The target is a bacterial DUF86 domain-containing protein.

Target sequence: MINGVILNKFSVMDEILTELKSLGQITTAQLDQDWKVRRAIERNLQILTEIVTDVCQRLISLSKQSPATTGADAINRCVAIGALSSPEPYRKMIQFRNFIVHRYEKVDTAILVEIINRRLSDFEAFREEISRYVYRMENT

Starting minibinder sequence: SVEELLELMELVRERFAAQAAAEAAAPDLSPEELEEKRREREERMADYMEFLGDSAEEEERREQ

A model of the two together, with the target as the first chain:
Amino acid sequence: MINGVILNKFSVMDEILTELKSLGQITTAQLDQDWKVRRAIERNLQILTEIVTDVCQRLISLSKQSPATTGADAINRCVAIGALSSPEPYRKMIQFRNFIVHRYEKVDTAILVEIINRRLSDFEAFREEISRYVYRMENT
Amino acid sequence: SVEELLELMELVRERFAAQAAAEAAAPDLSPEELEEKRREREERMADYMEFLGDSAEEEERREQ
Repeated sequence: MINGVILNKFSVMDEILTELKSLGQITTAQLDQDWKVRRAIERNLQILTEIVTDVCQRLISLSKQSPATTGADAINRCVAIGALSSPEPYRKMIQFRNFIVHRYEKVDTAILVEIINRRLSDFEAFREEISRYVYRMENT
Repeated sequence: SVEELLELMELVRERFAAQAAAEAAAPDLSPEELEEKRREREERMADYMEFLGDSAEEEERREQ
């Protein structure tokens, strides 16, 4: 089944998004005071960005193309095949991993807060666009 | 807010400048190692500045 692998990854994505959304609006002070919550956010966002990249690479492979070389390339190719309507905000989502790994203290905390407070809907939009694309492929 | 995002961009510049100074002062680094660290540092700085700059532009539009 073409969409079975993608559906499994979206099930994981849905669980993670539910957990992250349950935090509500957060502040840098809250993350500075609770390293366990911060680590959970970092790991969950890492998994989300990995799912986005993996799903894009699977669709690229199913379109009989060679693997994308970067996450940004993968997003651009998914736009080109019609799976995504626009490269933004999805290319920005791939950049999130770069900030999680480097740990420049206050700036990285603020970036995590911005992502949790304002960017989780980008992952939901990604899931919805890909789901519509897979549905169209299976019903045409 | 826009002001908070602009302040974070300045903090990024300060942190990378401090890192560059520390790397230049380290007694154990070869010229080749210094160049590689400079390249990596500049690449990371560009990522932070792009994200924060884009976020500031988006926040500015919401505040209007």

Every structure and binding effect described here is a computational prediction, not a measurement.

## Design 1: positions 47, 50 and 62

The starting binder, the first baseline, receives p.Asp47Pro, p.Glu50Ile and p.Arg62Lys in helix 2. Asp47 hydrogen-bonds to target Asn98 and rests against target Phe99, Glu50 hydrogen-bonds to target Gln95, and Arg62 lies near the like-charged target Arg118.

The variant is predicted to bind less tightly than the baseline and is dropped. It has no reliable pose. A proline within the helix and two lost hydrogen-bonding side chains are plausible causes, and lysine leaves the charge at 62 unchanged.

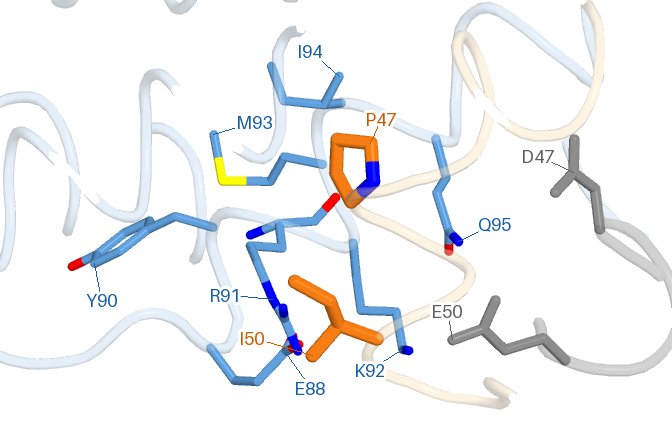
Mutations p.Asp47Pro and p.Glu50Ile on the baseline pose, with old side chains gray, new ones orange and target residues, including Lys92 and Gln95, blue. Each close-up shows one of several predicted models, with close polar atoms joined by dashes; the text follows the consensus of the predictions, so the two can differ.

## Design 2: positions 48, 51 and 54

Helix 2 takes p.Tyr48Val, p.Phe51Thr and p.Asp54Glu. Tyr48 contacts target Phe99, Val107, Asp108 and Ile111, while Phe51 sits among target Phe96, Phe99, Ile111, Glu114 and Ile115. Asp54 forms a salt bridge with target Lys92.

The computed call is that binding is down, so the baseline stands. The variant cannot be placed confidently, but valine and threonine are probably too small to cover this largely hydrophobic patch.

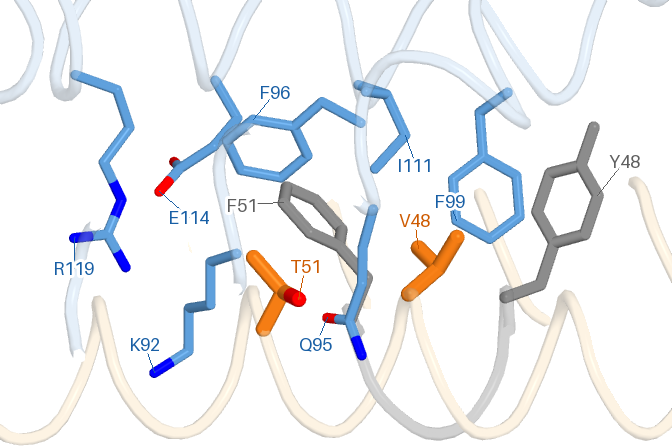
Mutations p.Phe51Thr and p.Tyr48Val beside target Phe96, Phe99 and Ile111.

## Design 3: positions 15 and 54

This design pairs p.Arg15Lys in helix 1 with p.Asp54Ala in helix 2. Arg15 grazes target Glu105, and Asp54 pairs with target Lys92.

Engineered into the baseline, the mutations loosen predicted binding and are not kept. No dependable pose emerges. Lysine preserves the charge at 15, so alanine's inability to form the salt bridge may be the larger cost.

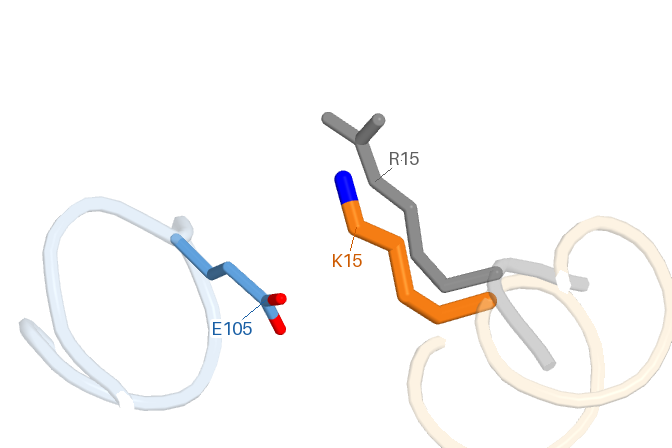
Mutation p.Arg15Lys near target Glu105.

## Design 4: positions 12 and 16

Helix 1 takes p.Val12Met and p.Phe16Tyr. Val12 touches target Val107, whereas Phe16 has no consistent target contact.

Variant versus baseline in predicted binding is roughly a tie, and the baseline stays. Met12 lies against target Asp108, which Tyr16 just reaches. Target Arg118 gains a salt bridge with binder Glu4 and is no longer close to binder Arg62. These charge changes look favorable but bring no clear advantage.

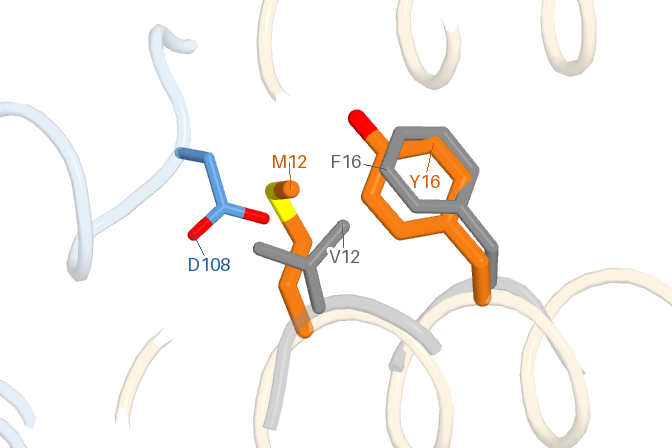
Mutations p.Val12Met and p.Phe16Tyr beside target Asp108, with the old binder laid onto the new pose.

## Design 5: positions 15, 44 and 51

The mutations are p.Arg15Phe, p.Arg44Leu and p.Phe51Thr. Arg15 brushes target Glu105, Arg44 in helix 2 leans on target His102, and Phe51 occupies the hydrophobic patch.

Applied to this binder, the set is predicted to be detrimental to binding and is discarded. The pose is uncertain. As in design 2, a small polar threonine replaces the ring at 51, a likely cause that neither design isolates.

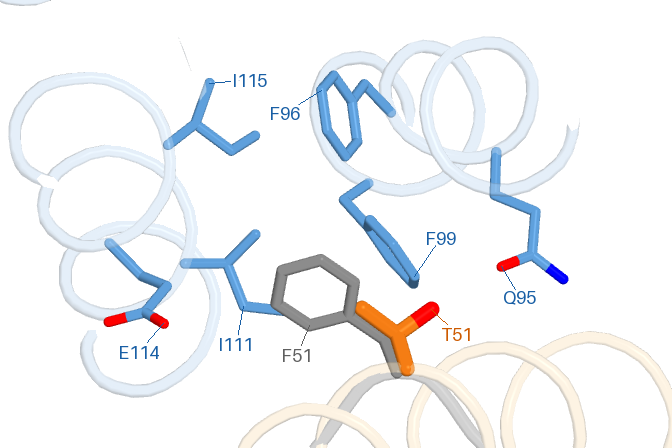
Mutation p.Phe51Thr on the baseline pose, among target Phe96, Phe99, Ile111 and Ile115.

## Design 6: positions 5, 11 and 47

This design combines p.Leu5Ile and p.Leu11His in helix 1 with p.Asp47Glu. Leu5 has no stable target contact, Leu11 touches target Lys106, and Asp47 engages target Asn98 and Phe99.

The variant is expected to bind far more tightly than the baseline, and replaces it. Ile5 meets target Glu114 and Arg118, and His11 meets target Thr28. Glu47 stays against target Phe99 and forms a salt bridge with target Arg103. Binder Arg15, Arg44 and Ser55 gain contacts with target Asp108, Arg103 and Glu114, respectively. Histidine may suit its polar surroundings better than leucine, and glutamate reaches farther than aspartate, but the credit belongs to the three mutations together.

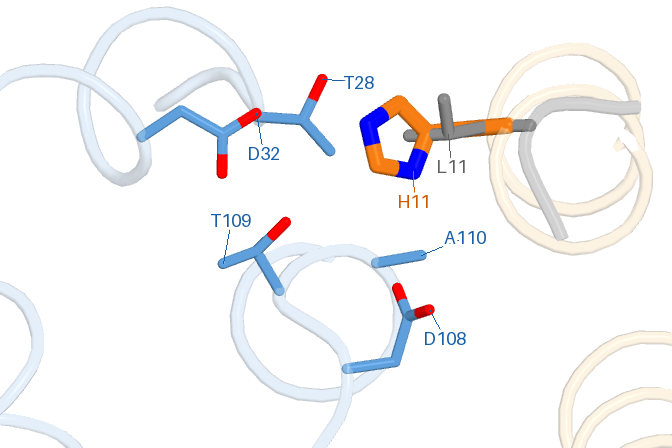
Mutation p.Leu11His near target Thr28, Asp32 and Asp108, with the old binder laid onto the new pose.

## Design 7: positions 45 and 60

Mutations p.Met45Phe and p.Glu60Arg alter two helix 2 residues that have no lasting contact with the target.

The modelled complex is tighter than the baseline's, and both mutations carry forward. Neither new side chain engages the target steadily, so the contacts do not explain the gain. An effect on the binder's own packing or charge balance is possible.

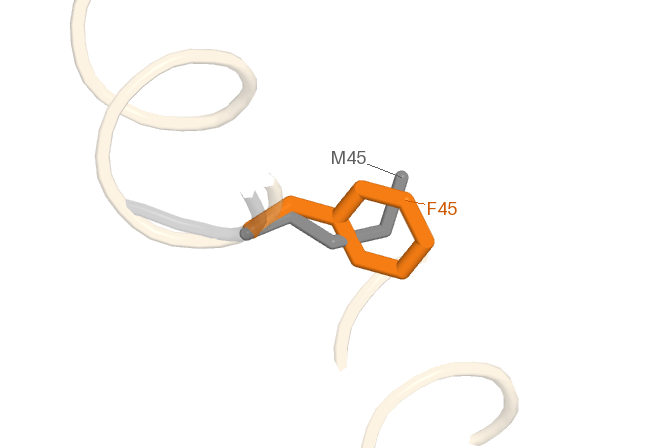
Mutation p.Met45Phe, with no target residue close enough to draw.

## Design 8: positions 7 and 56

Next come p.Glu7Gln in helix 1 and p.Ala56Leu in helix 2. Neither original residue consistently touches the target.

Here the prediction is that binding is up, and this design becomes the baseline. Gln7 and Leu56 also lack steady contacts, although binder His11 now rests against target Ala110. The benefit is presumably indirect, perhaps through a small adjustment in how the helices sit.

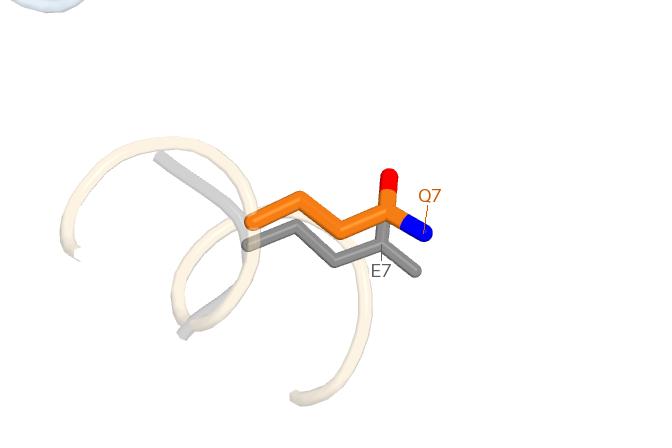
Mutation p.Glu7Gln, with no target residue within drawing range.

## Design 9: positions 5, 44 and 51

The mutations are p.Ile5Leu, p.Arg44Leu and p.Phe51Ser. In this baseline, Ile5 touches target Arg118 and Arg44 forms a salt bridge with target Glu105. Phe51 contacts target Lys92, Gln95, Phe99, Ile111, Glu114 and Ile115, with a backbone hydrogen bond to Lys92.

Built into the baseline, the mutations greatly loosen predicted binding and are dropped. There is no trustworthy pose. Serine would leave most of the ring's space empty, and the lost charge at 44 may add to the cost.

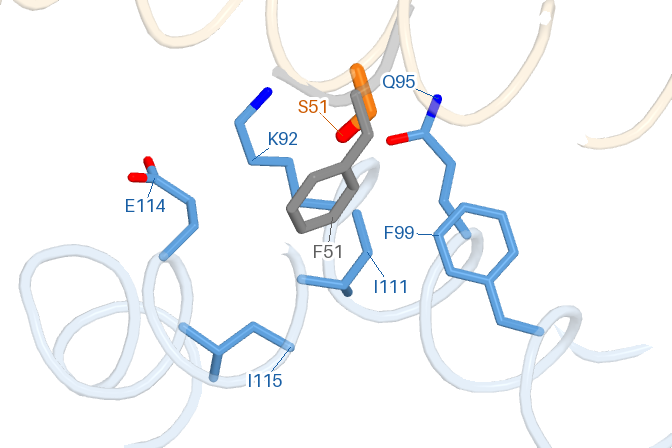
Mutation p.Phe51Ser on the baseline pose, beside target Phe99, Ile111 and Ile115.

## Design 10: positions 48 and 55

Helix 2 takes p.Tyr48Leu and p.Ser55Ile. Tyr48 spans target Phe99, Val107, Asp108 and Ile111, and Ser55 hydrogen-bonds to target Glu114.

In predicted binding, variant versus baseline gives a large advantage to the baseline, which stays. The variant finds no convincing pose even with binder Phe51 intact. Leucine may not match the ring's broad surface, while isoleucine puts bulk where a hydroxyl serves the target's carboxylate.

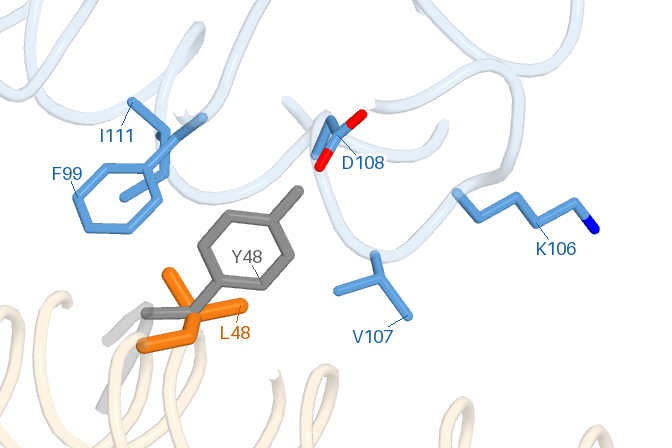
Mutation p.Tyr48Leu beside target Phe99, Val107, Asp108 and Ile111.

## Design 11: positions 4, 5 and 44

This design carries p.Glu4Trp, p.Ile5Val and p.Arg44Leu. Near the start of helix 1, Glu4 forms a salt bridge with target Arg118, which Ile5 also touches. Arg44 pairs with target Glu105.

Together the mutations are predicted to be strongly detrimental to binding, and none is kept. Trp4 meets target Thr27 and Val113, Val5 has no steady contact, and Leu44 meets target Phe99 and Arg103. Binder His11 loses target Ala110. New salt bridges join binder Arg15 and Glu59 to target Asp108 and Arg118, respectively, but apparently do not make up for the original charge pairs and packing.

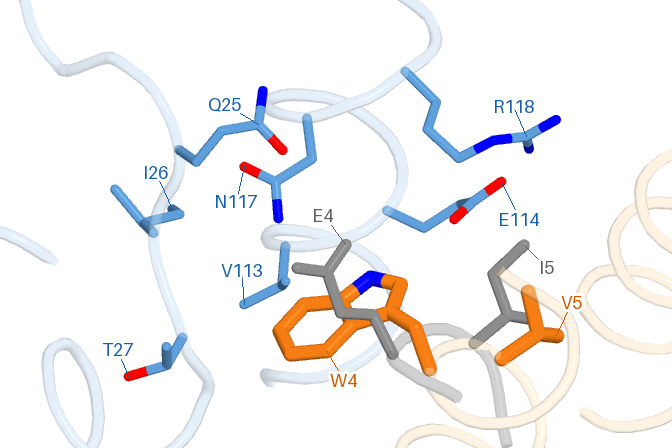
Mutations p.Glu4Trp and p.Ile5Val near target Thr27, Val113 and Arg118.

## Design 12: positions 19 and 54

The mutations are p.Gln19Met and p.Asp54Glu. Gln19 in helix 1 hydrogen-bonds to target Glu105, and Asp54 now only grazes target Lys92.

The variant is expected to bind less tightly than the baseline and is set aside. Glu54 gains a salt bridge with target Lys92, as does binder Arg15 with target Asp108. However, Met19 has no stable contact, and binder His11 and Tyr48 lose target Ala110 and Val107, respectively. The lost hydrogen bond and packing seem to outweigh the added charge pairs.

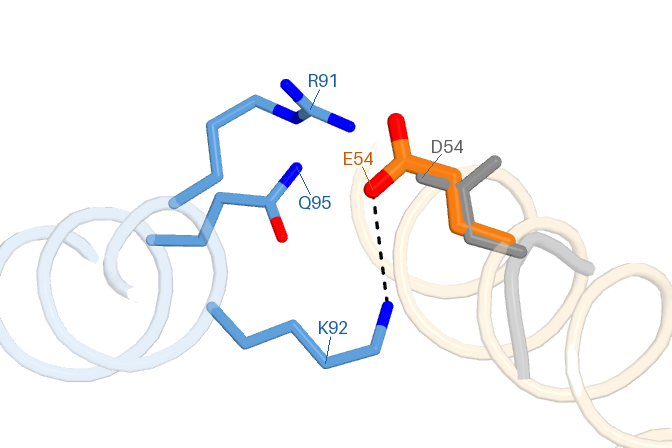
Mutation p.Asp54Glu near target Arg91, Lys92 and Gln95.

## Design 13: positions 5, 11 and 47

This design introduces p.Ile5Arg, p.His11Thr and p.Glu47Ile. Ile5 touches target Arg118 and Glu47 touches target Phe99. His11 rests against target Thr28 and Ala110 and hydrogen-bonds to target Asp32 and Asp108.

The computed complex is far weaker than that of the baseline, which is retained. The pose shifts, and Thr11 makes no steady contact. Arg5 pairs with target Glu114 but approaches the positive target Arg118, and Ile47 meets target Gln95, Phe96 and Phe99. Binder Glu4 loses its salt bridge, and binder Leu8 leaves target Val113 and Glu114. Threonine's short reach and repulsion at 5 could both unseat helix 1.

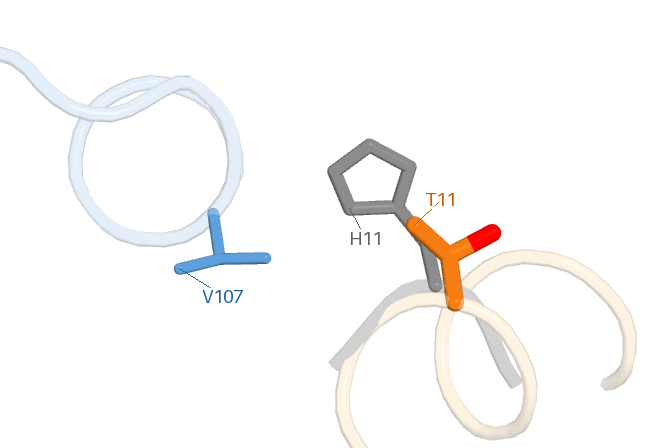
Mutation p.His11Thr near target Val107, with the old binder laid onto the new pose.

## Design 14: positions 5, 11 and 23

Helix 1 takes p.Ile5Leu, p.His11Glu and p.Glu23Asp. Ile5 contacts target Arg118, His11 bonds to target Asp32 and Asp108, and Glu23 lies near the like-charged target Glu105.

The call from the prediction is that binding is sharply down, so the baseline holds. Leu5 still touches target Arg118, Asp23 has no steady contact, and binder Val12 loses target Asp108, which pairs with binder Arg15. Glu11 hydrogen-bonds to target Thr28 but to neither aspartate. Placing a carboxylate near two others is the likeliest problem, although it is not tested alone.

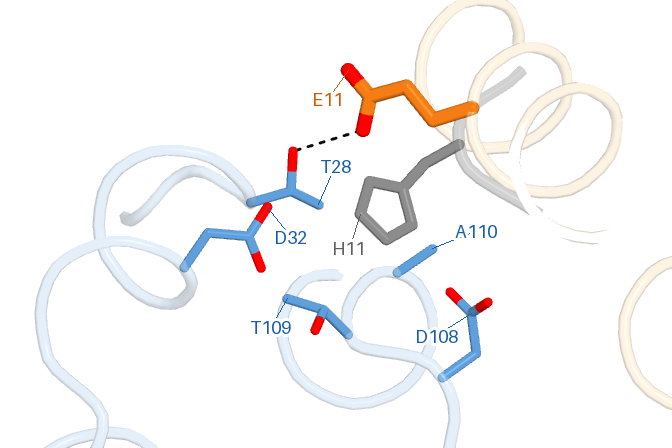
Mutation p.His11Glu among target Thr28, Asp32, Asp108 and Ala110.

## Design 15: positions 5, 51 and 55

The mutations are p.Ile5Leu, p.Phe51Ser and p.Ser55Glu. Ile5 lies against target Arg118, Phe51 covers the hydrophobic patch, and Ser55 bonds to target Glu114.

Introduced into the baseline, they severely weaken modelled binding and are discarded. With no reliable pose, the reasons are inferred: serine again removes the ring at 51, and Glu55 would face the negative charge of target Glu114.

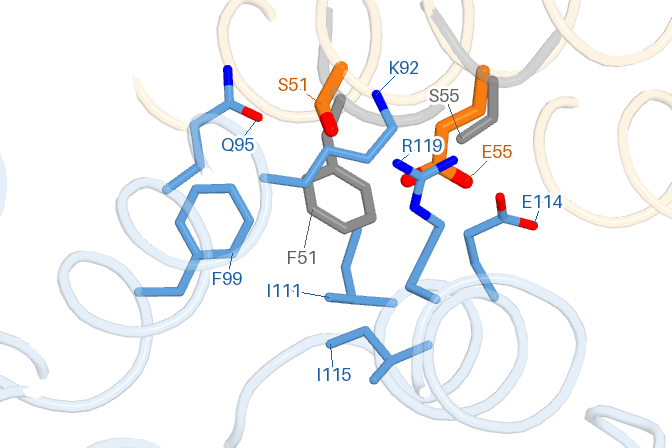
Mutations p.Phe51Ser and p.Ser55Glu on the baseline pose, near target Phe99, Ile111, Glu114 and Arg119.

## Design 16: positions 12 and 51

This design pairs p.Val12Lys with p.Phe51Asp. Val12 touches target Asp108, and the neighbors of Phe51 include target Phe99, Ile111 and Glu114.

Between variant and baseline, predicted binding heavily favors the baseline, which remains. The variant cannot be placed with confidence. Lys12 could in principle pair with target Asp108, but burying Asp51 among hydrophobic residues and beside a glutamate is probably costly.

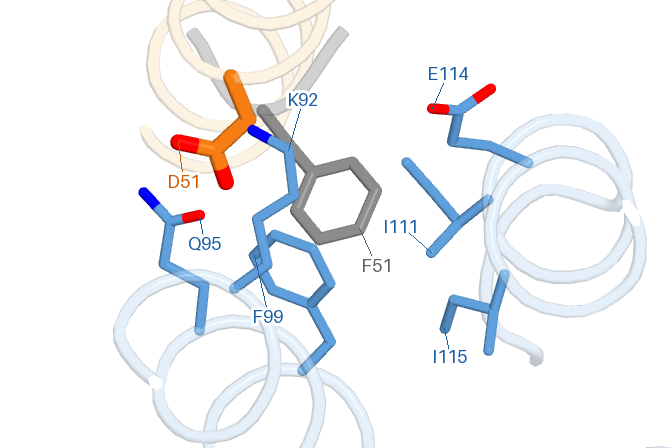
Mutation p.Phe51Asp on the baseline pose, among target Phe99, Ile111, Glu114 and Ile115.

## Design 17: positions 50, 51 and 59

Helix 2 takes p.Glu50His, p.Phe51Leu and p.Glu59Pro. Glu50 and Glu59 lightly touch target Gln95 and Arg118, respectively, while Phe51 sits on the hydrophobic patch.

In this binder, the combination is predicted to be very harmful to binding and is dropped. The pose is again uncertain. Leucine is hydrophobic but smaller than phenylalanine, and proline may distort the helix, so whether leucine alone is tolerated remains open.

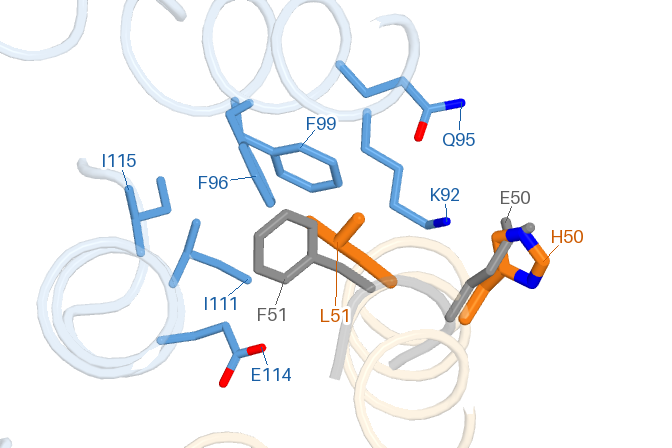
Mutations p.Phe51Leu and p.Glu50His near target Gln95, Phe96, Phe99 and Ile111.

## Design 18: positions 15 and 58

The mutations are p.Arg15Glu and p.Glu58Trp. Arg15 skims target Asp108, and Glu58 in helix 2 forms a salt bridge with target Arg119.

The variant is expected to bind far less tightly than the baseline and is not kept. The binder shifts, bringing Glu15 against target Tyr104 and Trp58 against target Arg118. Binder Glu4 and Ile5 lose that arginine, while binder Leu8 and Val12 move onto target Val107. Reversing a charge near an acidic surface and removing a salt bridge plausibly combine to displace the helices.

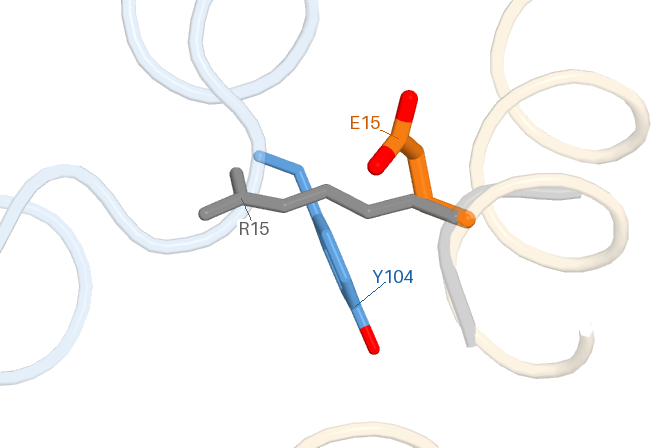
Mutation p.Arg15Glu beside target Tyr104, with the old binder laid onto the new pose.

## The resulting binder

Design 8 is the best overall, with a confidently modelled interface and far better predicted binding than the start. It carries p.Leu5Ile, p.Glu7Gln, p.Leu11His, p.Met45Phe, p.Asp47Glu, p.Ala56Leu and p.Glu60Arg.

Final sequence: SVEEILQLMEHVRERFAAQAAAEAAAPDLSPEELEEKRREREERFAEYMEFLGDSLEEERRREQ

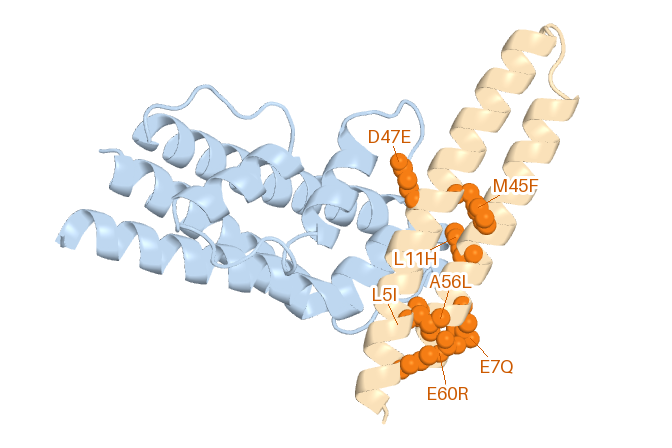
The whole final complex, with the target pale blue, the binder pale orange and side chains that differ from the start as orange spheres.

## What the predictions favor

On helix 2, the predictions favor large aromatic side chains, Tyr48 and Phe51, over the patch around target Phe99 and Ile111, flanked by binder Glu47 and Leu52. A small hydrogen-bond donor at binder position 55 appears to suit target Glu114. On helix 1, they favor aliphatic packing from Ile5, Leu8 and Val12, and a histidine at 11 that can bond to target Asp32 and Asp108.

Around this core, the favored design pairs binder Glu4 and Glu58 with target Arg118 and Arg119, respectively, and binder Gln19 and Arg44 with target Glu105. Binder Gln7, Phe45, Leu56 and Arg60 are worth keeping, although direct contacts do not explain their predicted benefit.

Every design changes several residues, so these single-position preferences are inferences. The predictions argue against small or polar replacements for binder Phe51, aliphatic ones for binder Tyr48, acids at binder positions 11, 15 and 55, prolines in helix 2, and trading the peripheral salt bridges for hydrophobic bulk.